# Substitutions in a minibinder against an IrrE N-terminal-like domain-containing protein

The target was an IrrE N-terminal-like domain-containing protein from Oceanobacillus.

Target sequence: MLTTTRIEKITQKLLMKLQVNHPEDLNIDRITQGLGIKVKYWEFESEITKKKGKYIIFLNENSNEVKKWLNLIHEVGHIFLHVGRQENLPFEFVQLQEWQANTFMYYFCVPTFMLEDLRVITPDEVSRVFNVDYSFSVRRIEMYQSRKNAVMQKRRTFAYV

Starting binder: SREALYNALREIVRRILKPYYLTASSIIDDIVDDVRDKLKKKSPKLADKIAKKLEKKLDAIAYKIYKILYNFLAGIAQAILDAYN

In silico complex, binder last:
């Protein structure tokens, strides 16, 4: 089962493999070149297709650049976390896979180790540095704080042993 | 509402045409890869440059044809709906 913690570890491992060390490295051209993924633009919603072992991701040409970036990484999440086609899956399992792809997107677009390097962690600063929208930043910071609180609980428990 | 019906008809046209565009895109990828493979024996850098330029041009043409077909079919659907009222 893919938990939030496991998805975070998967994203960190992938970013290390791609040698993505700074927010400037987090863009469509850099990531798709590093993964060997072809990008094409069209008027429909984003979609993955696979041909002869190579992935092609279609992005909506009418989306702004931030949305194109976020949609790309959502689809990349499916490549690394999921096998098979969703059309043959029960609705509840499709919902789980979409949640997992979104979780991947949050950790990949705003990696924990880069977030911790910011002098101030605010939605405005995260949005500016990582080129993500405000609501994305609010959610990502919420995820970061929730994870930190869980670690603090464990530390207090062990300190009393 | 009437606007909602027009939007639904336009979405149906898009869904009908989408598989044909995806097929064209796949065929273009095969053609471009074949051209690249044939040229790389002479010069890998030149083969990649020509393949990227060819792909960009062919993708643009295929997408333009798709948009022309979409506008034509969507226009017909709208005209039929307007005639019903």
């Amino acid at each position: 089962m893919l938990t939030t913690t496991r998805i975070e570890k998967i994203t960190q491992k992938l970013l290390m493999k791609l040698q993505v060390n700074h927010p400037e490295d987090l863009n469509i051209d850099r990531i798709t070149q590093g993964l060997g993924i072809k990008v094409k633009y069209w008027e429909f919603e984003s979609e993955i297709t696979k041909k002869k072992g190579k992935y092609i991701i279609f992005l909506n040409e009418n989306s702004n650049e931030v949305k194109k970036w976020l949609n790309l990484i959502h689809e990349v999440g499916h490549i690394f976390l999921h096998v098979g086609r969703q059309e043959n899956l029960p609705f509840e399992f499709v919902q789980l896979q979409e949640w997992q792809a979104n979780t991947f997107m949050y950790y990949f677009c705003v990696p924990t180790f880069m977030l911790e390097d910011l002098r101030v962690i605010t939605p405005d600063e995260v949005s500016r540095v990582f080129n993500v929208d405000y609501s994305f930043s609010v959610r990502r910071i919420e995820m970061y704080q929730s994870r930190k609180n869980a670690v603090m609980q464990k530390r207090r428990t062990f300190a009393y042993v | 509402s009437r606007e909602a019906l027009y939007n639904a008809l336009r979405e149906i046209v898009r869904r009908i045409l989408k598989p044909y565009y995806l097929t064209a895109s796949s065929i273009i990828d095969d053609i471009v890869d074949d051209v690249r493979d044939k040229l790389k024996k002479k010069s890998p850098k030149l083969a990649d440059k020509i393949a990227k330029k060819l792909e960009k041009k062919l993708d643009a043409i295929a997408y333009k044809i798709y948009k022309i077909l979409y506008n034509f079919l969507a226009g017909i659907a709208q005209a039929i709906l307007d005639a019903y009222n």

All structures and binding effects reported here, however plausible, were computed rather than measured.

## Polar positions on the binder's helices

The R36K design was evaluated first, and the predicted effect was inconsequential. The substitution kept a positive charge on helix 1, and neither this design nor the starting binder could be placed reliably on the target. The starting binder remained the running best.

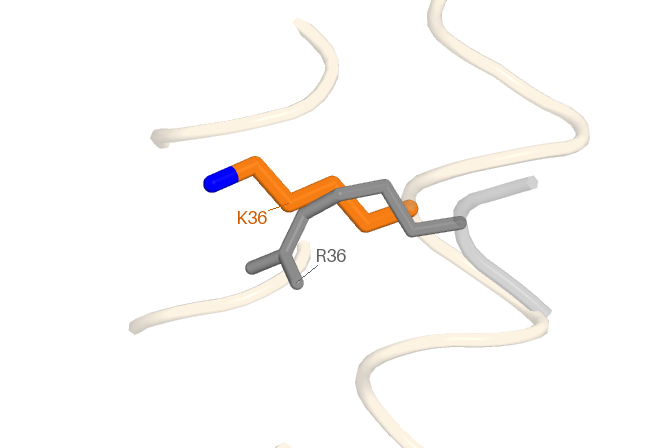
R36K, with no target residue close enough to draw; close-ups show the old side chain in gray, the new one in orange and target residues in blue. Each close-up shows one of several predicted models, with close polar atoms joined by dashes; the text follows the consensus of the predictions, so the two can differ.

With R14V, predicted binding went down. A long, charged side chain on helix 1 became a short, branched one, but the binding mode stayed uncertain, so no contact could explain the decline.

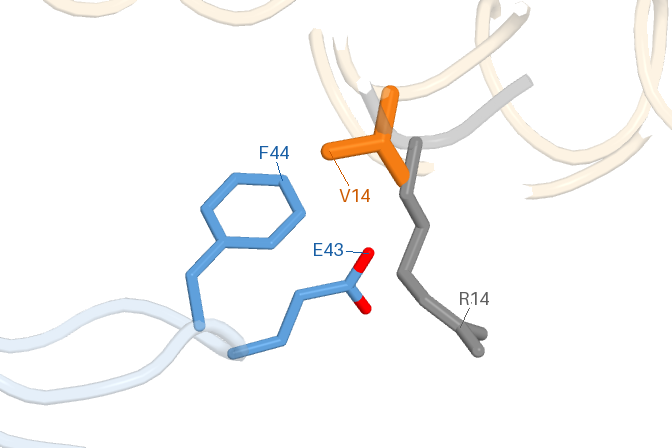
R14V, shown with target Glu43 and Phe44.

Following S25E/E55K, the binder was predicted to bind more weakly. The pair added a negative charge to helix 1 and reversed one on helix 2. No dependable pose emerged, and the effects of the two substitutions could not be separated.

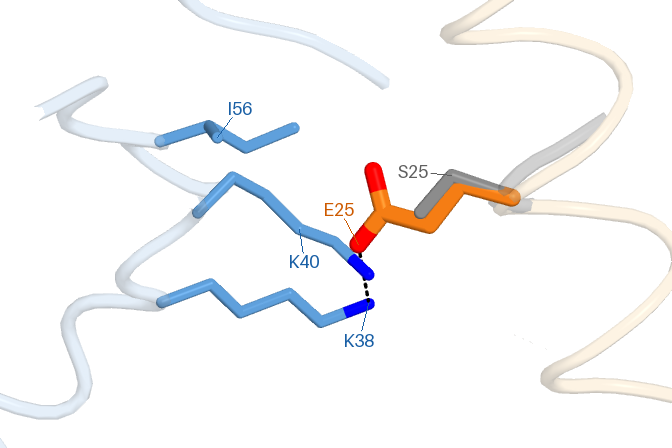
S25E with target Lys38, Lys40 and Ile56, the old binder overlaid on the new pose.

The R14D/K18E design was judged detrimental to predicted binding. Two basic residues of helix 1 became acidic, but the binder's placement was again too uncertain to reveal a cause.

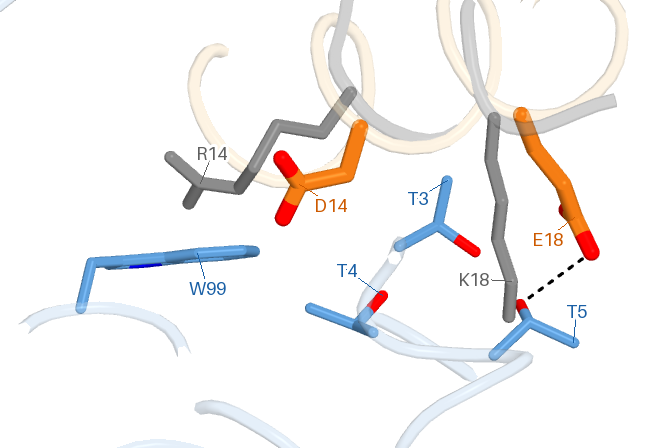
R14D/K18E with target Thr3, Thr4, Thr5 and Trp99, the old binder overlaid on the new pose.

With R14W, predicted binding rose sharply, and the binder adopted a well-defined pose. Its new Trp14 lay against target Trp42 and Phe44 and formed a hydrogen bond with target Glu47. A large aromatic ring with a hydrogen-bond donor probably suited this patch in a way that arginine, valine and aspartate had not. This design became the running best.

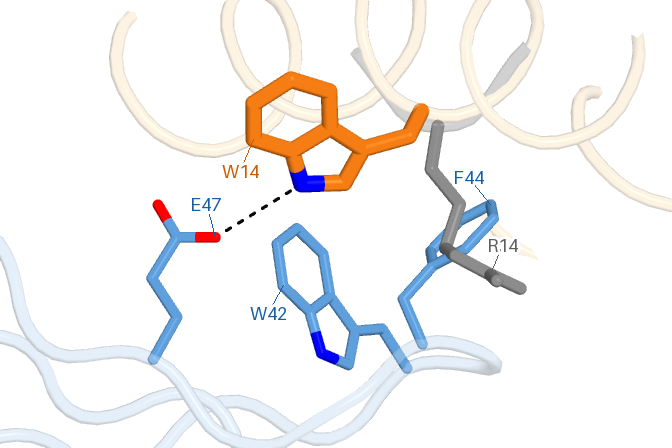
R14W with target Trp42, Phe44 and Glu47, the old binder overlaid on the new pose.

## The target's strands and the adjoining loop

Following S25D, the binder was expected to bind more strongly. Binder Ser25 had only grazed target Lys38, Lys40 and Ile56, whereas Asp25 rested against Lys38 and Lys40 and formed salt bridges with them and with target Lys54. This charge pairing apparently outweighed a lost hydrogen bond between binder Ser26 and target Lys52. Glutamate had been tried here only alongside E55K and without Trp14, so the two acids could not be compared directly. S25D joined R14W in the running best.

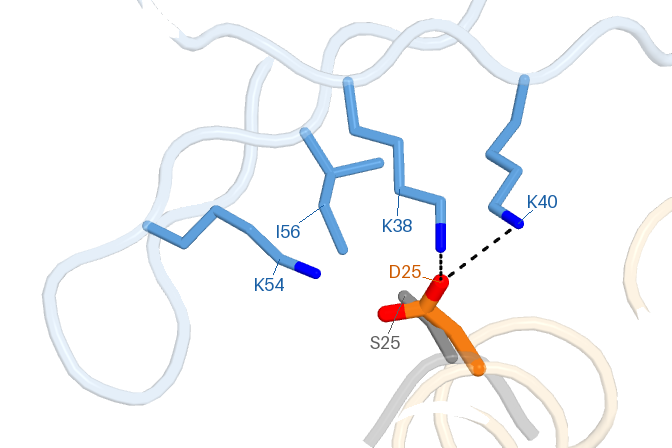
S25D, shown with target Lys38, Lys40, Lys54 and Ile56.

The L22N design was rated unfavorable for predicted binding. Binder Leu22 had nestled against target Thr49 and Phe58, with a backbone hydrogen bond to target Lys51; Asn22 made only glancing contact with them. Binder Asp25 and Asp29 also lost their salt bridges to target Lys54. The polar amide was probably a poor cover for this largely nonpolar patch, and leucine was retained.

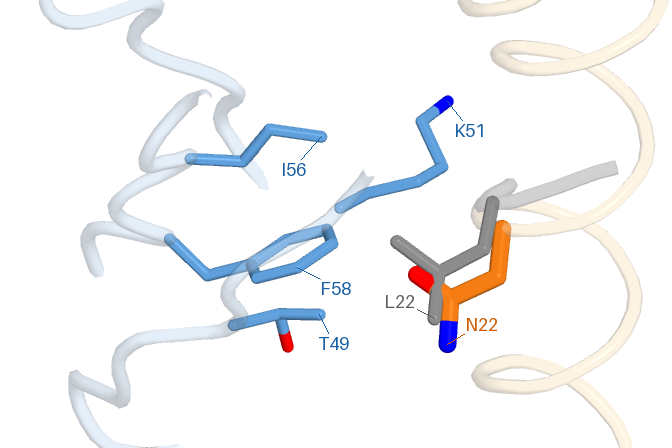
L22N, shown with target Thr49, Lys51, Ile56 and Phe58.

With Y63K, predicted binding fell steeply. Tyr63, on binder helix 2, had leaned against target Tyr41 and Glu61 and hydrogen-bonded to the latter. With lysine there, the binder no longer had a reliable pose. Although lysine could in principle pair with glutamate, the result suggested that charge could not replace the ring and its hydroxyl.

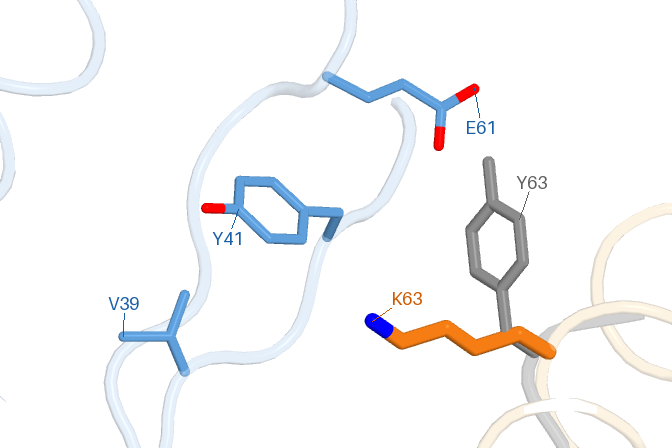
Y63K with target Val39, Tyr41 and Glu61, the variant overlaid on the earlier design's pose.

Following V13M/E55Y, the modelled binder held the target more tightly. Binder Met13 touched target Phe44, as valine had. Binder Tyr55 replaced the glutamate's salt bridge to target Lys38 with packing against that lysine and a hydrogen bond to target Lys40. Elsewhere, binder Lys18 gained a hydrogen bond to target Thr49, while salt bridges from binder Arg10 to target Glu45 and from binder Asp25 to target Lys54 disappeared. The larger side chains may have filled the interface better, but neither could be credited alone. Both were carried into the running best.

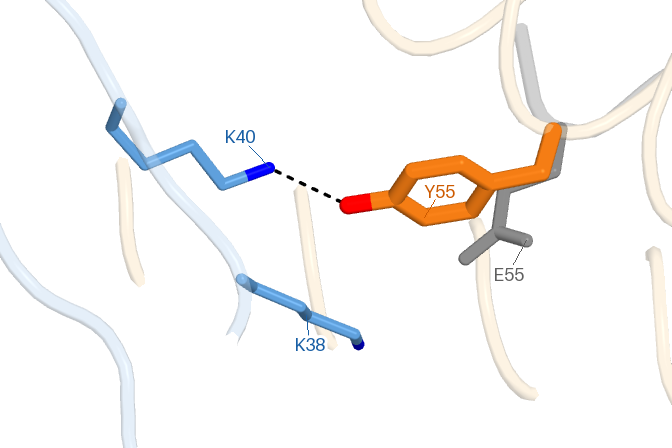
E55Y, shown with target Lys38 and Lys40.

## The loop around target Glu43 and Phe44

The Y70H design was assessed as roughly neutral for predicted binding. Tyr70 of binder helix 2 had contacted target Glu43 and Phe44, whereas histidine kept only the Glu43 contact. A smaller ring therefore seemed sufficient, although the running best was unchanged.

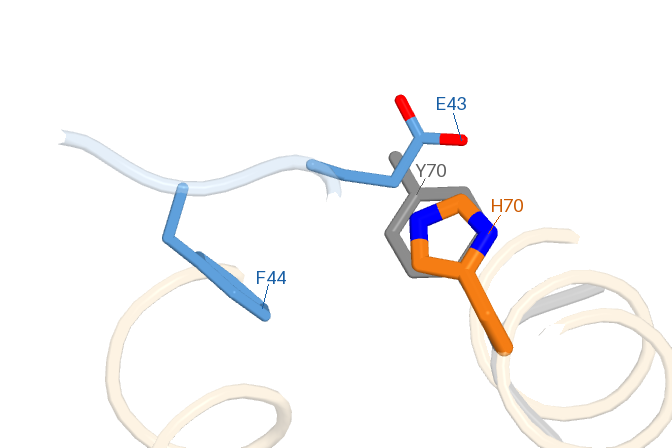
Y70H, shown with target Glu43 and Phe44.

With K67I, predicted binding dropped markedly. Binder Lys67 had formed salt bridges with target Glu43 and Glu61, while isoleucine made no lasting contact. The pose shifted, and binder Tyr70 came away from target Phe44. A long, positively charged side chain probably helped hold helix 2 against these acidic loop residues.

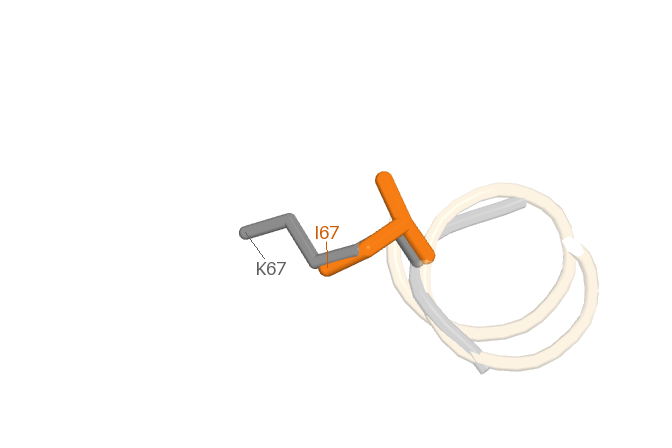
K67I with the old binder overlaid on the new pose and no target residue close enough to draw.

Following Y70I, the binder was predicted to bind less strongly. Unlike tyrosine, isoleucine had no stable contact with the target. Binder Arg10 and Met13 also lost target Phe44, and Arg10 lost its hydrogen bond to the backbone of target Glu43. New contacts did not compensate: binder Glu11 met Phe44, and binder Arg10 and Arg15 formed salt bridges with target Glu43 and Glu47, respectively. Given that histidine was tolerated, the position appeared to prefer a flat ring to a branched aliphatic group.

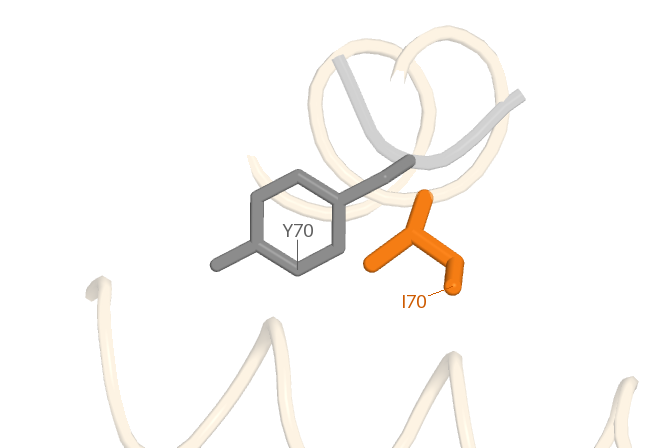
Y70I with the old binder overlaid on the new pose and no target residue close enough to draw.

## The two ends of the interface

The D29S design was scored as making little difference to predicted binding. On binder helix 1, the salt bridge from Asp29 to target Lys38 became a hydrogen bond from serine. Binder Asp30 gained a salt bridge to target Lys52, and binder Lys18 lost its hydrogen bond to target Thr49. These exchanges may have balanced out, and Asp29 stayed in the running best.

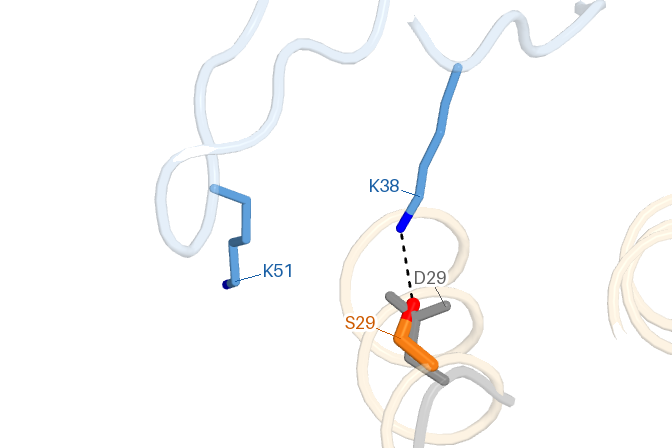
D29S, shown with target Lys38 and Lys51.

With Y70F/A83F, predicted binding stayed about level. Binder Phe70 preserved the tyrosine's contacts with target Glu43 and Phe44, while binder position 83 had no persistent target contact as either residue. This was consistent with the ring mattering more than the hydroxyl at position 70, though the substitutions were not tested separately. Neither was kept.

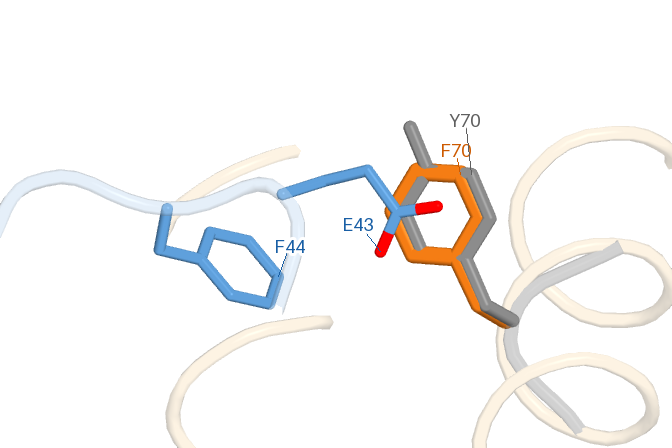
Y70F, shown with target Glu43 and Phe44.

Following M13W, the binder was predicted to bind far more weakly. Binder Met13 had touched target Phe44, whereas tryptophan lay against target Trp42 and Phe58. Binder Trp14 lost its packing against Trp42 and Phe44, and binder Arg10 lost its hydrogen bond to the target Glu43 backbone, although binder Tyr6 and Leu9 now reached Phe44. The bulky ring probably displaced its neighbor Trp14 from the aromatic patch.

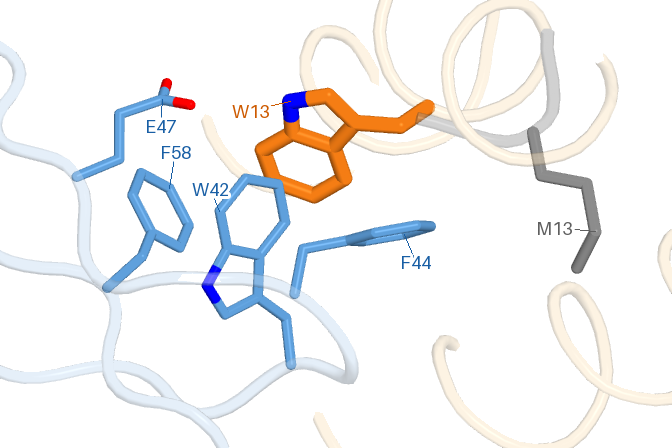
M13W, shown with target Trp42, Phe44, Glu47 and Phe58.

## The complete interface

The best design overall carried V13M/R14W/S25D/E55Y. It had a confidently modelled interface and far better predicted binding than the starting binder.

Final binder: SREALYNALREIMWRILKPYYLTADSIIDDIVDDVRDKLKKKSPKLADKIAKKLYKKLDAIAYKIYKILYNFLAGIAQAILDAYN

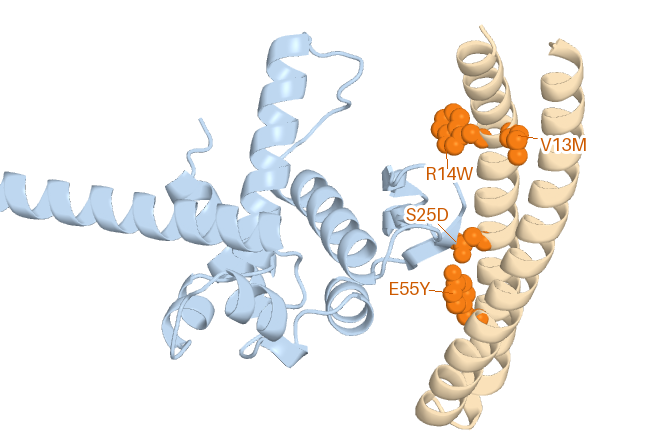
The final complex, with the target in pale blue, the binder in pale orange and the side chains that differ from the start as orange spheres.

On binder helix 1, the predictions favored tryptophan at position 14, against target Trp42, Phe44 and Glu47, with a moderately sized nonpolar residue such as methionine at 13. They also favored leucine at 22, over target Thr49 and Phe58, and aspartate at 25, which in the final model paired with target Lys38, Lys40 and Lys51.

On binder helix 2, they favored tyrosine at 63, against target Tyr41 and Glu61, lysine at 67, between target Glu43 and Glu61, and an aromatic ring at 70. Tyr55, beside target Lys38 and Lys40, was supported only in combination with Met13. Binder Arg10, Leu17, Lys18, Tyr21, Asp59 and Tyr66 also contacted the target but were never varied individually, while position 29 accepted either aspartate or serine.

The predictions argued against tryptophan at binder position 13, a polar amide at 22, lysine in place of the ring at 63, and isoleucine at 67 or 70.